A nanobody against Cmr5, variant by variant

The starting design is a 116-residue nanobody that sits on a mostly helical face of Cmr5, a bacterial protein associated with type III-B CRISPR systems.

Target sequence: MKIQHENLAAGGWAKLSLPEQLANIGSEVERALKWQARGNHDYSQKAFFRSLELLSLSLDGQKNGARLKELARLYEALVDYFQGENIFSSSASVWRKYFYAFNWLARK

Starting nanobody: EVQLVESGGGLVQPGRSLTLSCAASGFSSATNPHGWYRQAPGKQRELVAAIWRVFNDGADSVKGRFTISRDNAKNSIYLQMNSLRPEDTALYYCAASILDTLRSYWGQGTQVTVSS

Predicted complex (target, then binder):
């Protein structure tokens, strides 16, 4: 269902709690990881770009300095992993644990 | 053995403050996410505050009034509840997820009653 993503971009994103925001970002990251493991680079990149789109909305709305710093670092690390040389040595397991915590906090 | 033990609940007048405590044992609270949840009679359990890494936020329903914090030396999580209202009356639960095992743990809850 694509309508929910369009509504989130139109302002519904700010109504979500930060754990809910990061859980939704994490769902797109998980999708990107699954396509990557299947060797489908095109679908992996599409899901990755969607995750950055959502993360950008979170960055725009965040005013707390420590949270903003972590979200900016997350953005850099995702780009490094999916489009760069993985200088930060991220792994699929690290990404899954990081986002699982927010899924759990959002609705477990 | 993993345990979460809540304390600090009670009867309090509207407008007053209350601090709930959650003592964790058997795991490190610093490296795992924690949440405070509440369940009022006839309602679904809801998250009221969460802490994971630098992300410590209250739910919209309590935003601005409730603050979650962590004391790593005491391996404990706290919920500061200010400007309490009758609709905050609920059983409050501390919960954690142990990320290495993906298992969830819940305390038995502490009752908060806000009434004149």
């Amino acid at each position: 269902m694509k309508i929910q993503h369009e509504n989130l971009a139109a302002g519904g994103w700010a109504k979500l709690s930060l754990p809910e925001q990061l859980a939704n970002i994490g769902s797109e990251v998980e999708r990107a990881l699954k396509w990557q493991a299947r060797g489908n680079h095109d679908y992996s990149q599409k899901a990755f770009f969607r995750s950055l789109e959502l993360l950008s909305l979170s960055l725009d709305g965040q005013k707390n300095g420590a949270r903003l710093k972590e979200l900016a670092r997350l953005y850099e690390a995702l780009v490094d992993y999916f489009q760069g040389e993985n200088i930060f040595s991220s792994s699929a397991s690290v990404w899954r644990k990081y986002f699982y915590a927010f899924n759990w906090l959002a609705r477990k | 053995e993993v345990q979460l033990v809540e304390s600090g609940g009670g009867l309090v007048q509207p407008g007053r403050s209350l601090t709930l405590s959650c003592a964790a044992s058997g795991f490190s609270s610093a490296t795992n996410p924690h949440g405070w949840y509440r369940q009022a009679p006839g309602k679904q359990r809801e998250l009221v505050a969460a802490i994971w890494r630098v992300f410590n936020d209250g739910a919209d329903s309590v935003k601005g009034r409730f603050t979650i914090s962590r004391d790593n030396a005491k391996n404990s999580i706290y919920l500061q509840m200010n400007s309490l209202r009758p609709e905050d009356t609920a059983l409050y639960y501390c919960a954690a997820s142990i990320l290495d095992t993906l298992r969830s743990y819940w305390g038995q809850g502490t009752q908060v009653t806000v009434s004149s």

The structures and binding effects described here are all computed, and none has been measured. Residues are numbered sequentially along each chain, without an antibody numbering scheme.

The binder's CDR2 covers one side of the site. Its Trp52 lies against target Ala101 and Phe102, its Phe55 settles among target Leu18, Arg67, Glu70, Leu71 and Phe102, and its Arg53 forms a salt bridge with target Glu70. On the other side, Pro33 of CDR1 and Ala95, Ser97 and Ser104 of CDR3 gather around target Trp104. Each variant makes one change in the binder and is ranked against the parent sequence, meaning the best design up to that point.

1. Arg53Pro, in CDR2, is predicted to be very harmful. The arginine pairs with target Glu70 and rests against target Tyr98, whereas the proline variant cannot be placed on the target with confidence. Proline removes the charge and restricts the loop's backbone, and either could be responsible.

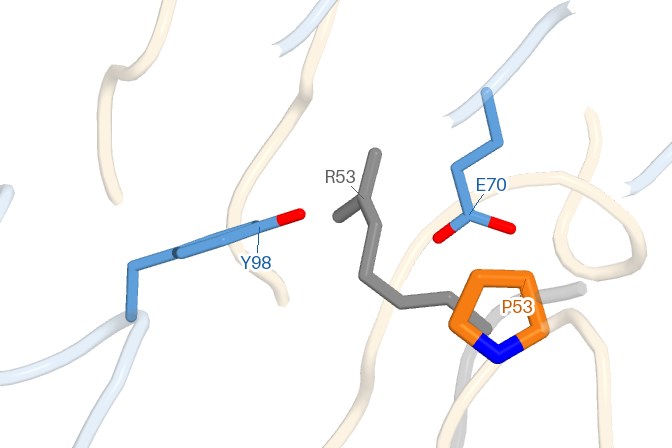
Arg53Pro beside target Glu70 and Tyr98, with the old side chain in gray, the new one in orange and target residues in blue. Throughout, dashed lines are the polar contacts of just the one model drawn; some don't hold up in repeat predictions, and the text doesn't count them.

2. Ser97Asn, in CDR3, has a positive predicted effect. Both side chains lie against target Trp104, but in the variant binder Trp52 also reaches target Tyr98 and hydrogen bonds to its backbone. The larger amide may fit the target's indole better and subtly adjust how the nanobody sits. This variant becomes the parent sequence.

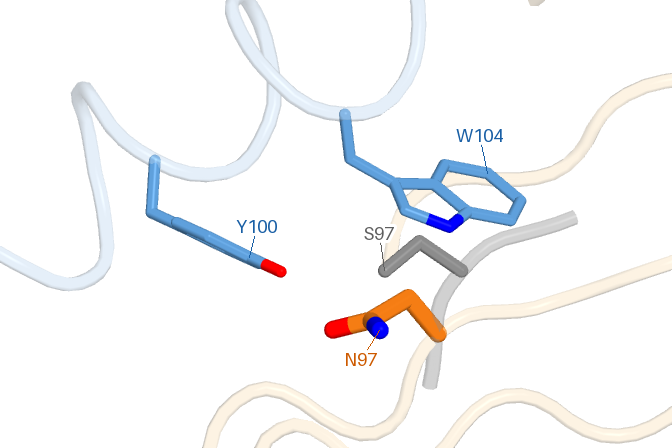
Ser97Asn with target Tyr100 and Trp104.

3. Ile51Ser, in CDR2, is predicted to be harmful. Either residue only grazes target Leu105, yet the neighbours shift: binder Trp52 trades target Tyr98 for Leu105, and binder Asn56 loses a hydrogen bond to target Arg67 as binder Val54 gains one. The isoleucine probably supports the loop from within, and it stays.

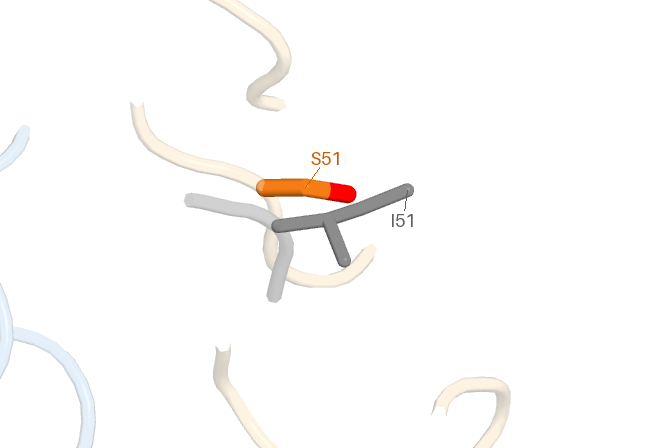
Ile51Ser, with no target residue near enough to be drawn.

4. For Ser104Asp, in CDR3, the predicted effect is positive. The hydrogen bond to target Trp104 persists, and a carboxylate is plausibly a better acceptor for the indole NH than a hydroxyl is. In CDR2, Trp52 adds contact with target Leu105 and Phe55 with target Leu22, while a backbone hydrogen bond to target Arg67 passes from binder Asn56 to Val54. The change is carried forward.

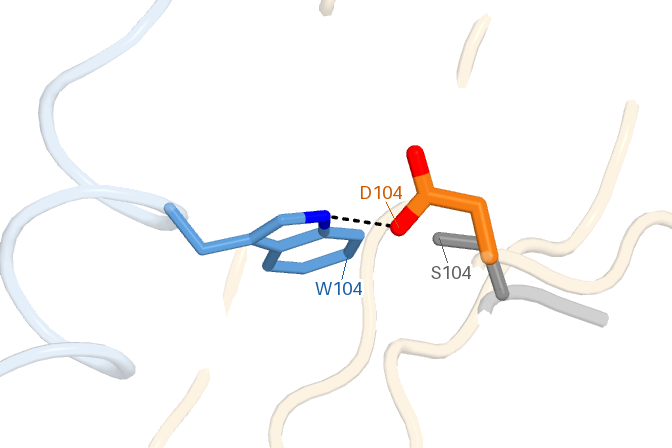
Ser104Asp next to target Trp104.

5. Asp104Lys, at the same position, has a strongly negative predicted effect. The hydrogen bond disappears, and the lysine hardly reaches target Trp104. Its ammonium group cannot accept a hydrogen bond, which fits the idea that the indole needs an acceptor here. The parent sequence keeps its aspartate.

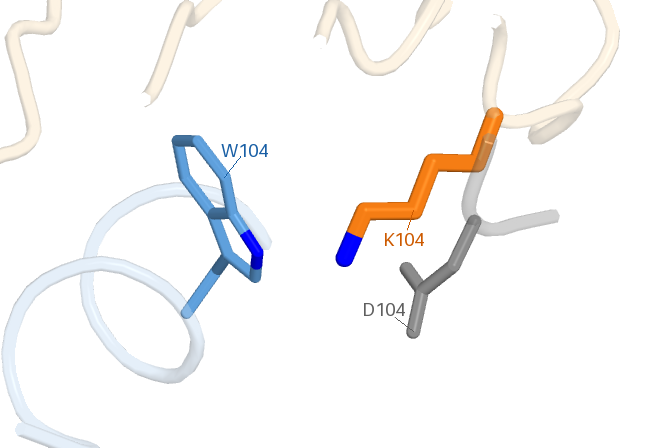
Asp104Lys next to target Trp104.

6. Leu99Phe, in CDR3, is predicted to be very harmful. Leucine lies against target Lys97 and Ala101, while phenylalanine keeps the lysine but exchanges the alanine for target Tyr100. A small alanine leaves a shallow hollow on a helix, and a branched leucine may fit it where a rigid ring cannot.

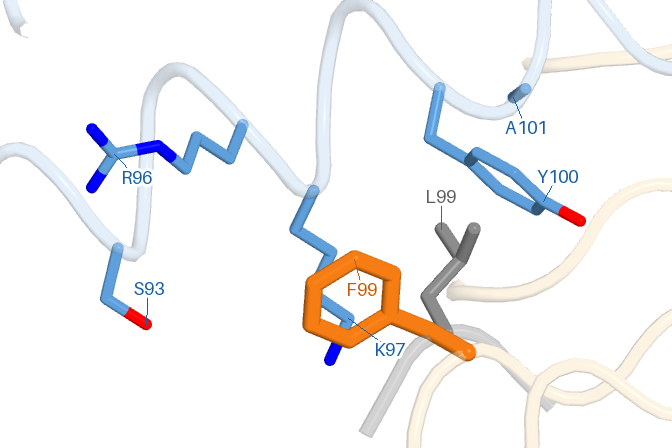
Leu99Phe among target Ser93, Arg96, Lys97, Tyr100 and Ala101.

7. With Pro33Trp, in CDR1, the predicted effect is strongly negative. Proline fits against target Ala101 and Trp104. Tryptophan retains only the alanine contact, and the nanobody adopts a different pose, which suggests that there is too little room here for so large a side chain.

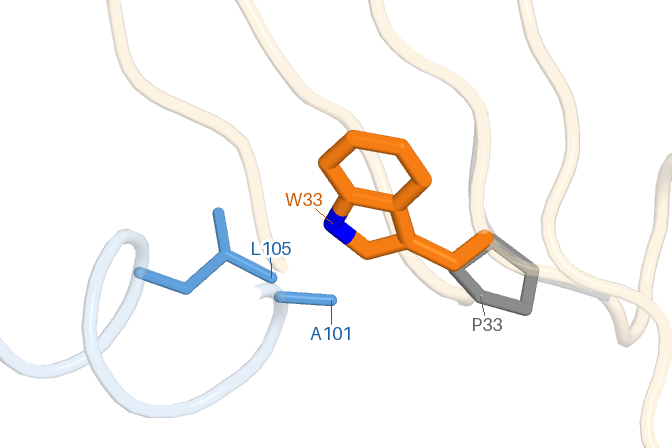
Pro33Trp with target Ala101 and Leu105, the old binder laid onto the new pose.

8. Asn56Thr, in CDR2, is predicted to be helpful. Both residues hydrogen bond to target Arg67, so the contacts do not explain the gain. The β-branched threonine might steady the loop while preserving a polar partner for the arginine. It joins Asn97 and Asp104 in the parent sequence.

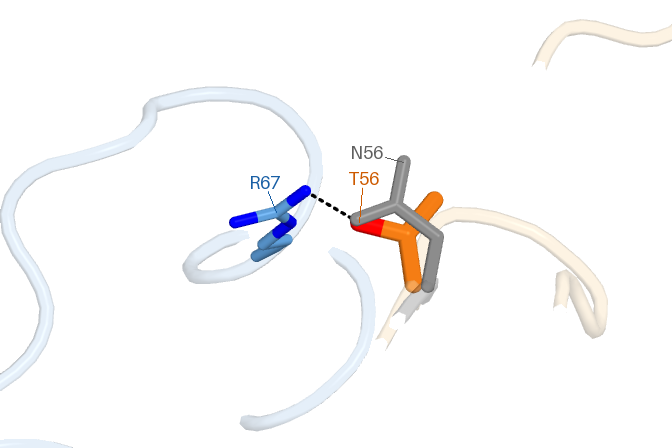
Asn56Thr beside target Arg67.

9. Asn97Pro is predicted to be very harmful. Proline still touches target Trp104, but binder Ala95 loses its contact with that ring and binder Asp104 loses its hydrogen bond to it. A new contact from framework Tyr37 does not compensate. Proline probably distorts CDR3 enough to disturb the whole arrangement around the indole, and the asparagine is retained.

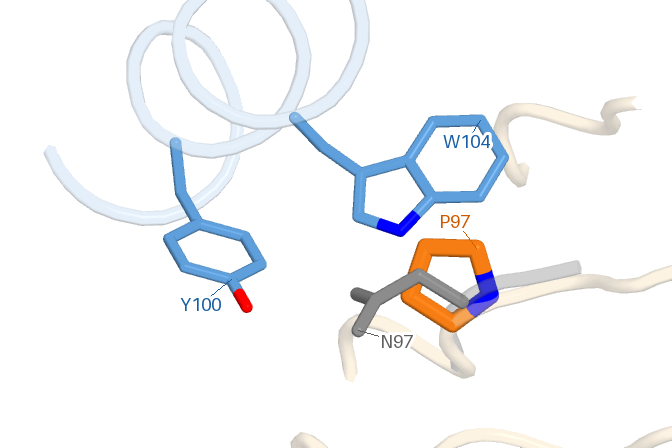
Asn97Pro with target Tyr100 and Trp104.

10. Arg53Lys is predicted to be harmless, ranking about level with the parent sequence. Lysine preserves both the salt bridge to target Glu70 and the contact with target Tyr98. A positive charge on a long, flexible stem therefore seems sufficient, with no special need for a guanidinium group. With no clear gain, the arginine stays.

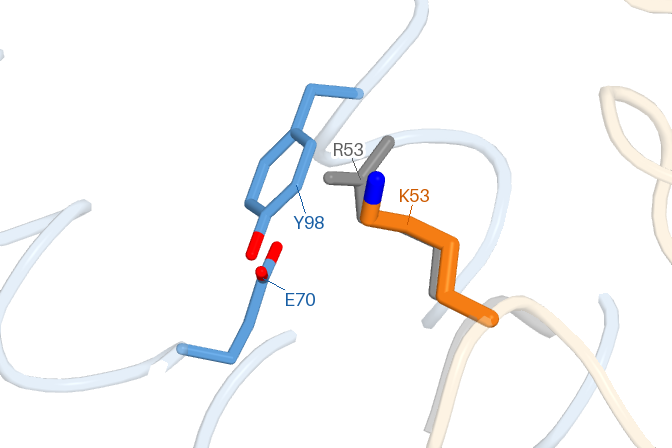
Arg53Lys beside target Glu70 and Tyr98.

11. His34Met, in CDR1, has a positive predicted effect. Neither side chain does more than brush target Trp104, so the benefit is probably indirect, perhaps through packing beneath the loops. Framework Leu47 now meets target Arg107, and binder Trp52 gains contact with target Tyr98. Meanwhile binder Pro33, Arg53 and Phe55 draw away from target Ala101, Tyr98 and Arg67, respectively. The methionine is carried forward.

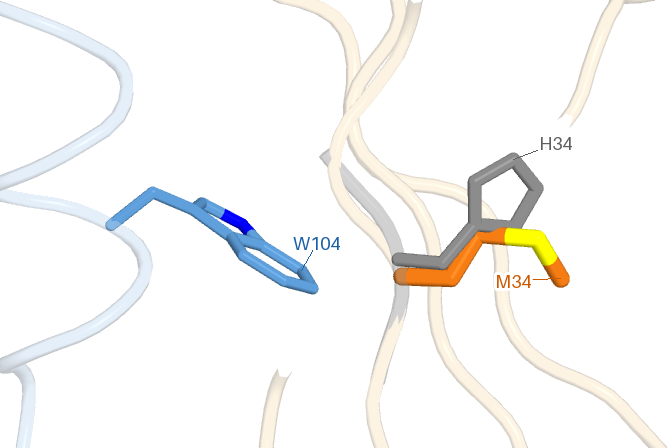
His34Met near target Trp104.

12. Pro33Asp is predicted to be very harmful. The proline of the parent sequence rests on target Trp104, and with aspartate no reliable pose emerges. Burying a charge against this nonpolar patch would be costly. Taken with the tryptophan variant, this suggests a need for a compact, nonpolar residue, or for proline's particular backbone shape.

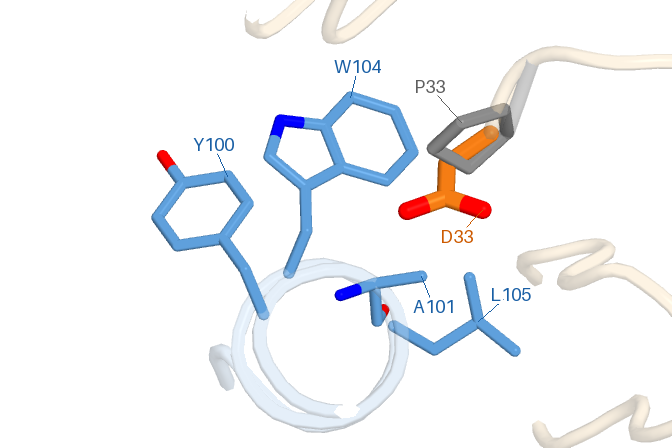
Pro33Asp laid onto the earlier design's pose, with target Tyr100, Ala101, Trp104 and Leu105.

13. For Arg53Leu, the predicted effect is negative. Leucine lies against target Tyr98 but gives up both the packing and the salt bridge with target Glu70. Since lysine is tolerated, the missing charge is the likely cause. The penalty is milder than with proline, which may also strain the backbone.

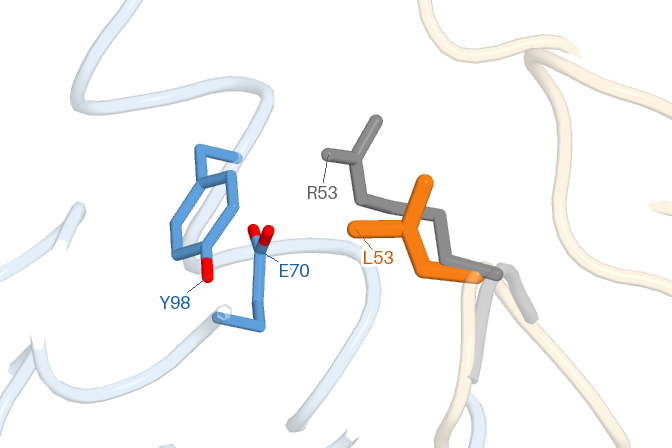
Arg53Leu beside target Glu70 and Tyr98.

14. Asp104Met has a strongly negative predicted effect. Methionine replaces the hydrogen bond to target Trp104 with nonpolar contact, and binder Tyr37 and Ala50 meet the ring as binder Ala95 leaves it. Packing appears to be a poor substitute here: serine and aspartate make the hydrogen bond, while lysine and methionine lack it and fare badly.

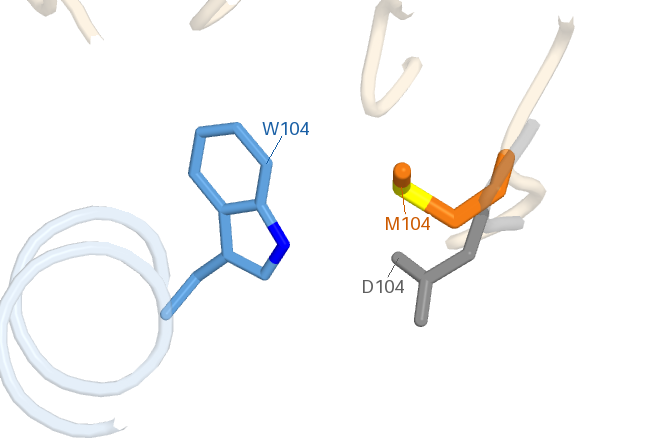
Asp104Met next to target Trp104.

15. Trp52Met, in CDR2, is predicted to be very harmful. Tryptophan spans target Tyr98, Ala101, Phe102 and Leu105, and methionine keeps all but the tyrosine. A thin, flexible chain probably covers this stretch of helix less fully than a broad, flat ring does.

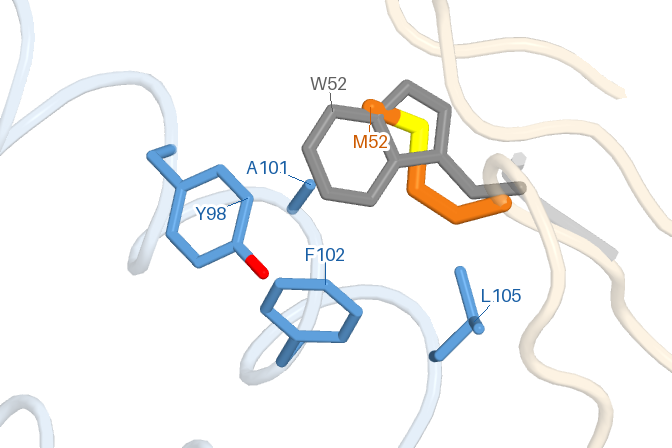
Trp52Met against target Tyr98, Ala101, Phe102 and Leu105.

16. Trp52Tyr is predicted to be harmless, though it brings no clear gain. Tyrosine reaches the same target residues as tryptophan, including Tyr98, which supports the need for an aromatic ring. Binder Leu47 loses target Arg107 here just as in the methionine variant, so that loss is unlikely to explain methionine's penalty. The parent sequence keeps tryptophan.

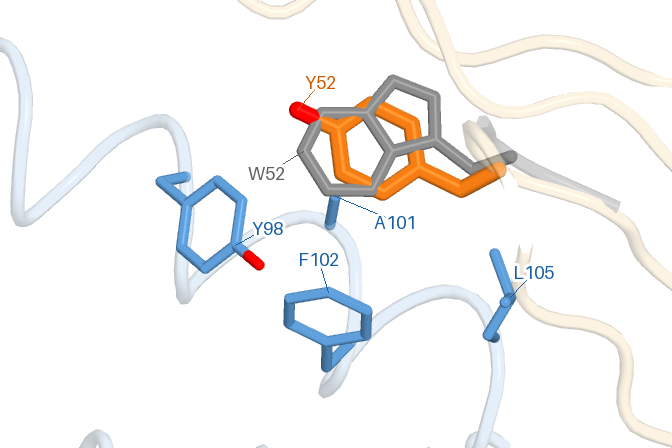
Trp52Tyr against target Tyr98, Ala101, Phe102 and Leu105.

17. With Phe55Leu, in CDR2, the predicted effect is strongly negative. Phenylalanine sits where the target's helices meet, touching Leu18, Leu22, Glu70, Leu71 and Phe102. Of these, leucine reaches only Leu18 and Phe102, and neighbouring binder Val54 loses its contact with target Ala66 and its backbone hydrogen bond to target Arg67. Leucine is hydrophobic but seems too small to fill the pocket.

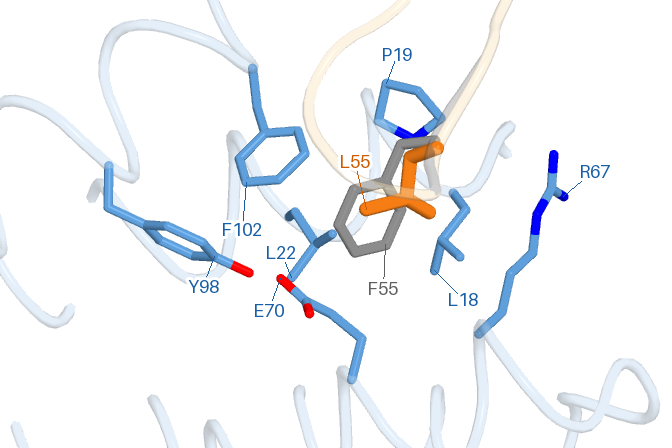
Phe55Leu among target Leu18, Pro19, Leu22, Arg67, Glu70, Tyr98 and Phe102.

18. Thr56Asp is predicted to be harmful. In the current parent sequence, threonine only skims target Pro19 and Arg67, whereas aspartate forms a salt bridge with that arginine. The contacts alone would thus suggest a gain. The cost of desolvating the carboxylate, or repulsion from adjacent binder Asp57, may outweigh the new pairing.

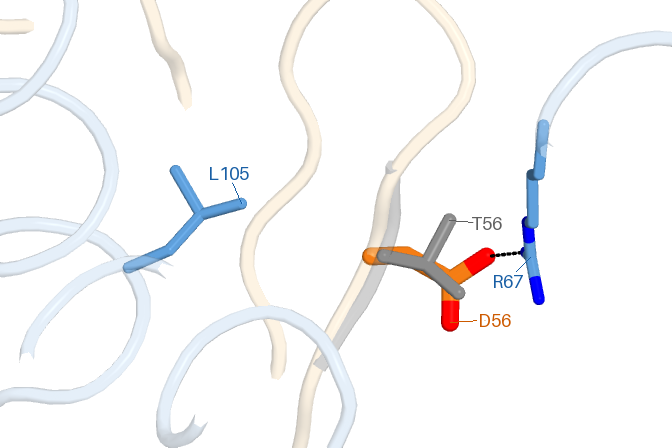
Thr56Asp with target Arg67 and Leu105.

19. Leu102Trp, in CDR3, has an essentially neutral predicted effect. Tryptophan keeps leucine's contact with target Tyr100 and extends to target Arg96. This position seems to lie at the rim, where extra bulk fits but adds little, and the leucine remains.

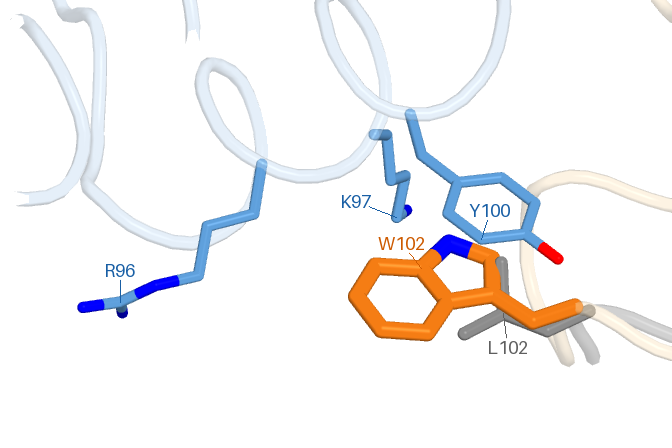
Leu102Trp near target Arg96, Lys97 and Tyr100.

The best design overall is variant 11, which combines Ser97Asn, Ser104Asp, Asn56Thr and His34Met. It is predicted to be far better than the starting design, and its interface is modelled with confidence.

Final nanobody: EVQLVESGGGLVQPGRSLTLSCAASGFSSATNPMGWYRQAPGKQRELVAAIWRVFTDGADSVKGRFTISRDNAKNSIYLQMNSLRPEDTALYYCAANILDTLRDYWGQGTQVTVSS

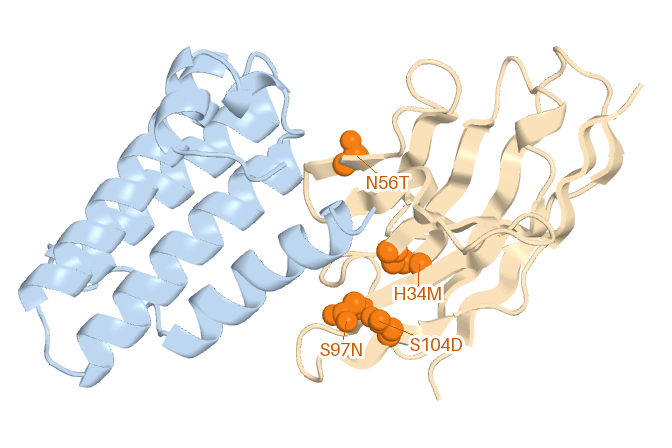
The whole final complex, with the target in pale blue, the binder in pale orange and the side chains that differ from the start as orange spheres.

Against this face of Cmr5, the predictions favor aromatic anchors in CDR2: tryptophan or tyrosine at binder position 52, along the target helix from Tyr98 to Leu105, and phenylalanine at 55, in the pocket between helices. Beside them, they favor arginine or lysine at binder position 53 to pair with target Glu70, and threonine over asparagine or aspartate at 56.

Around target Trp104, the preferred binder residues are a compact proline at 33, asparagine at 97 and a hydrogen bond acceptor at 104, where aspartate is the best of those tried. Leucine suits binder position 99, over target Ala101. Binder Met34 and Ile51 are also favored despite having almost no contact with the target, probably because they support the loops.

The predictions argue against proline at binder positions 53 and 97, bulky rings at 33 and 99, aspartate at 33 and 56, nonaromatic replacements at 52 and 55, and any loss of the hydrogen bond to target Trp104. An added contact, even a salt bridge, does not by itself improve predicted binding.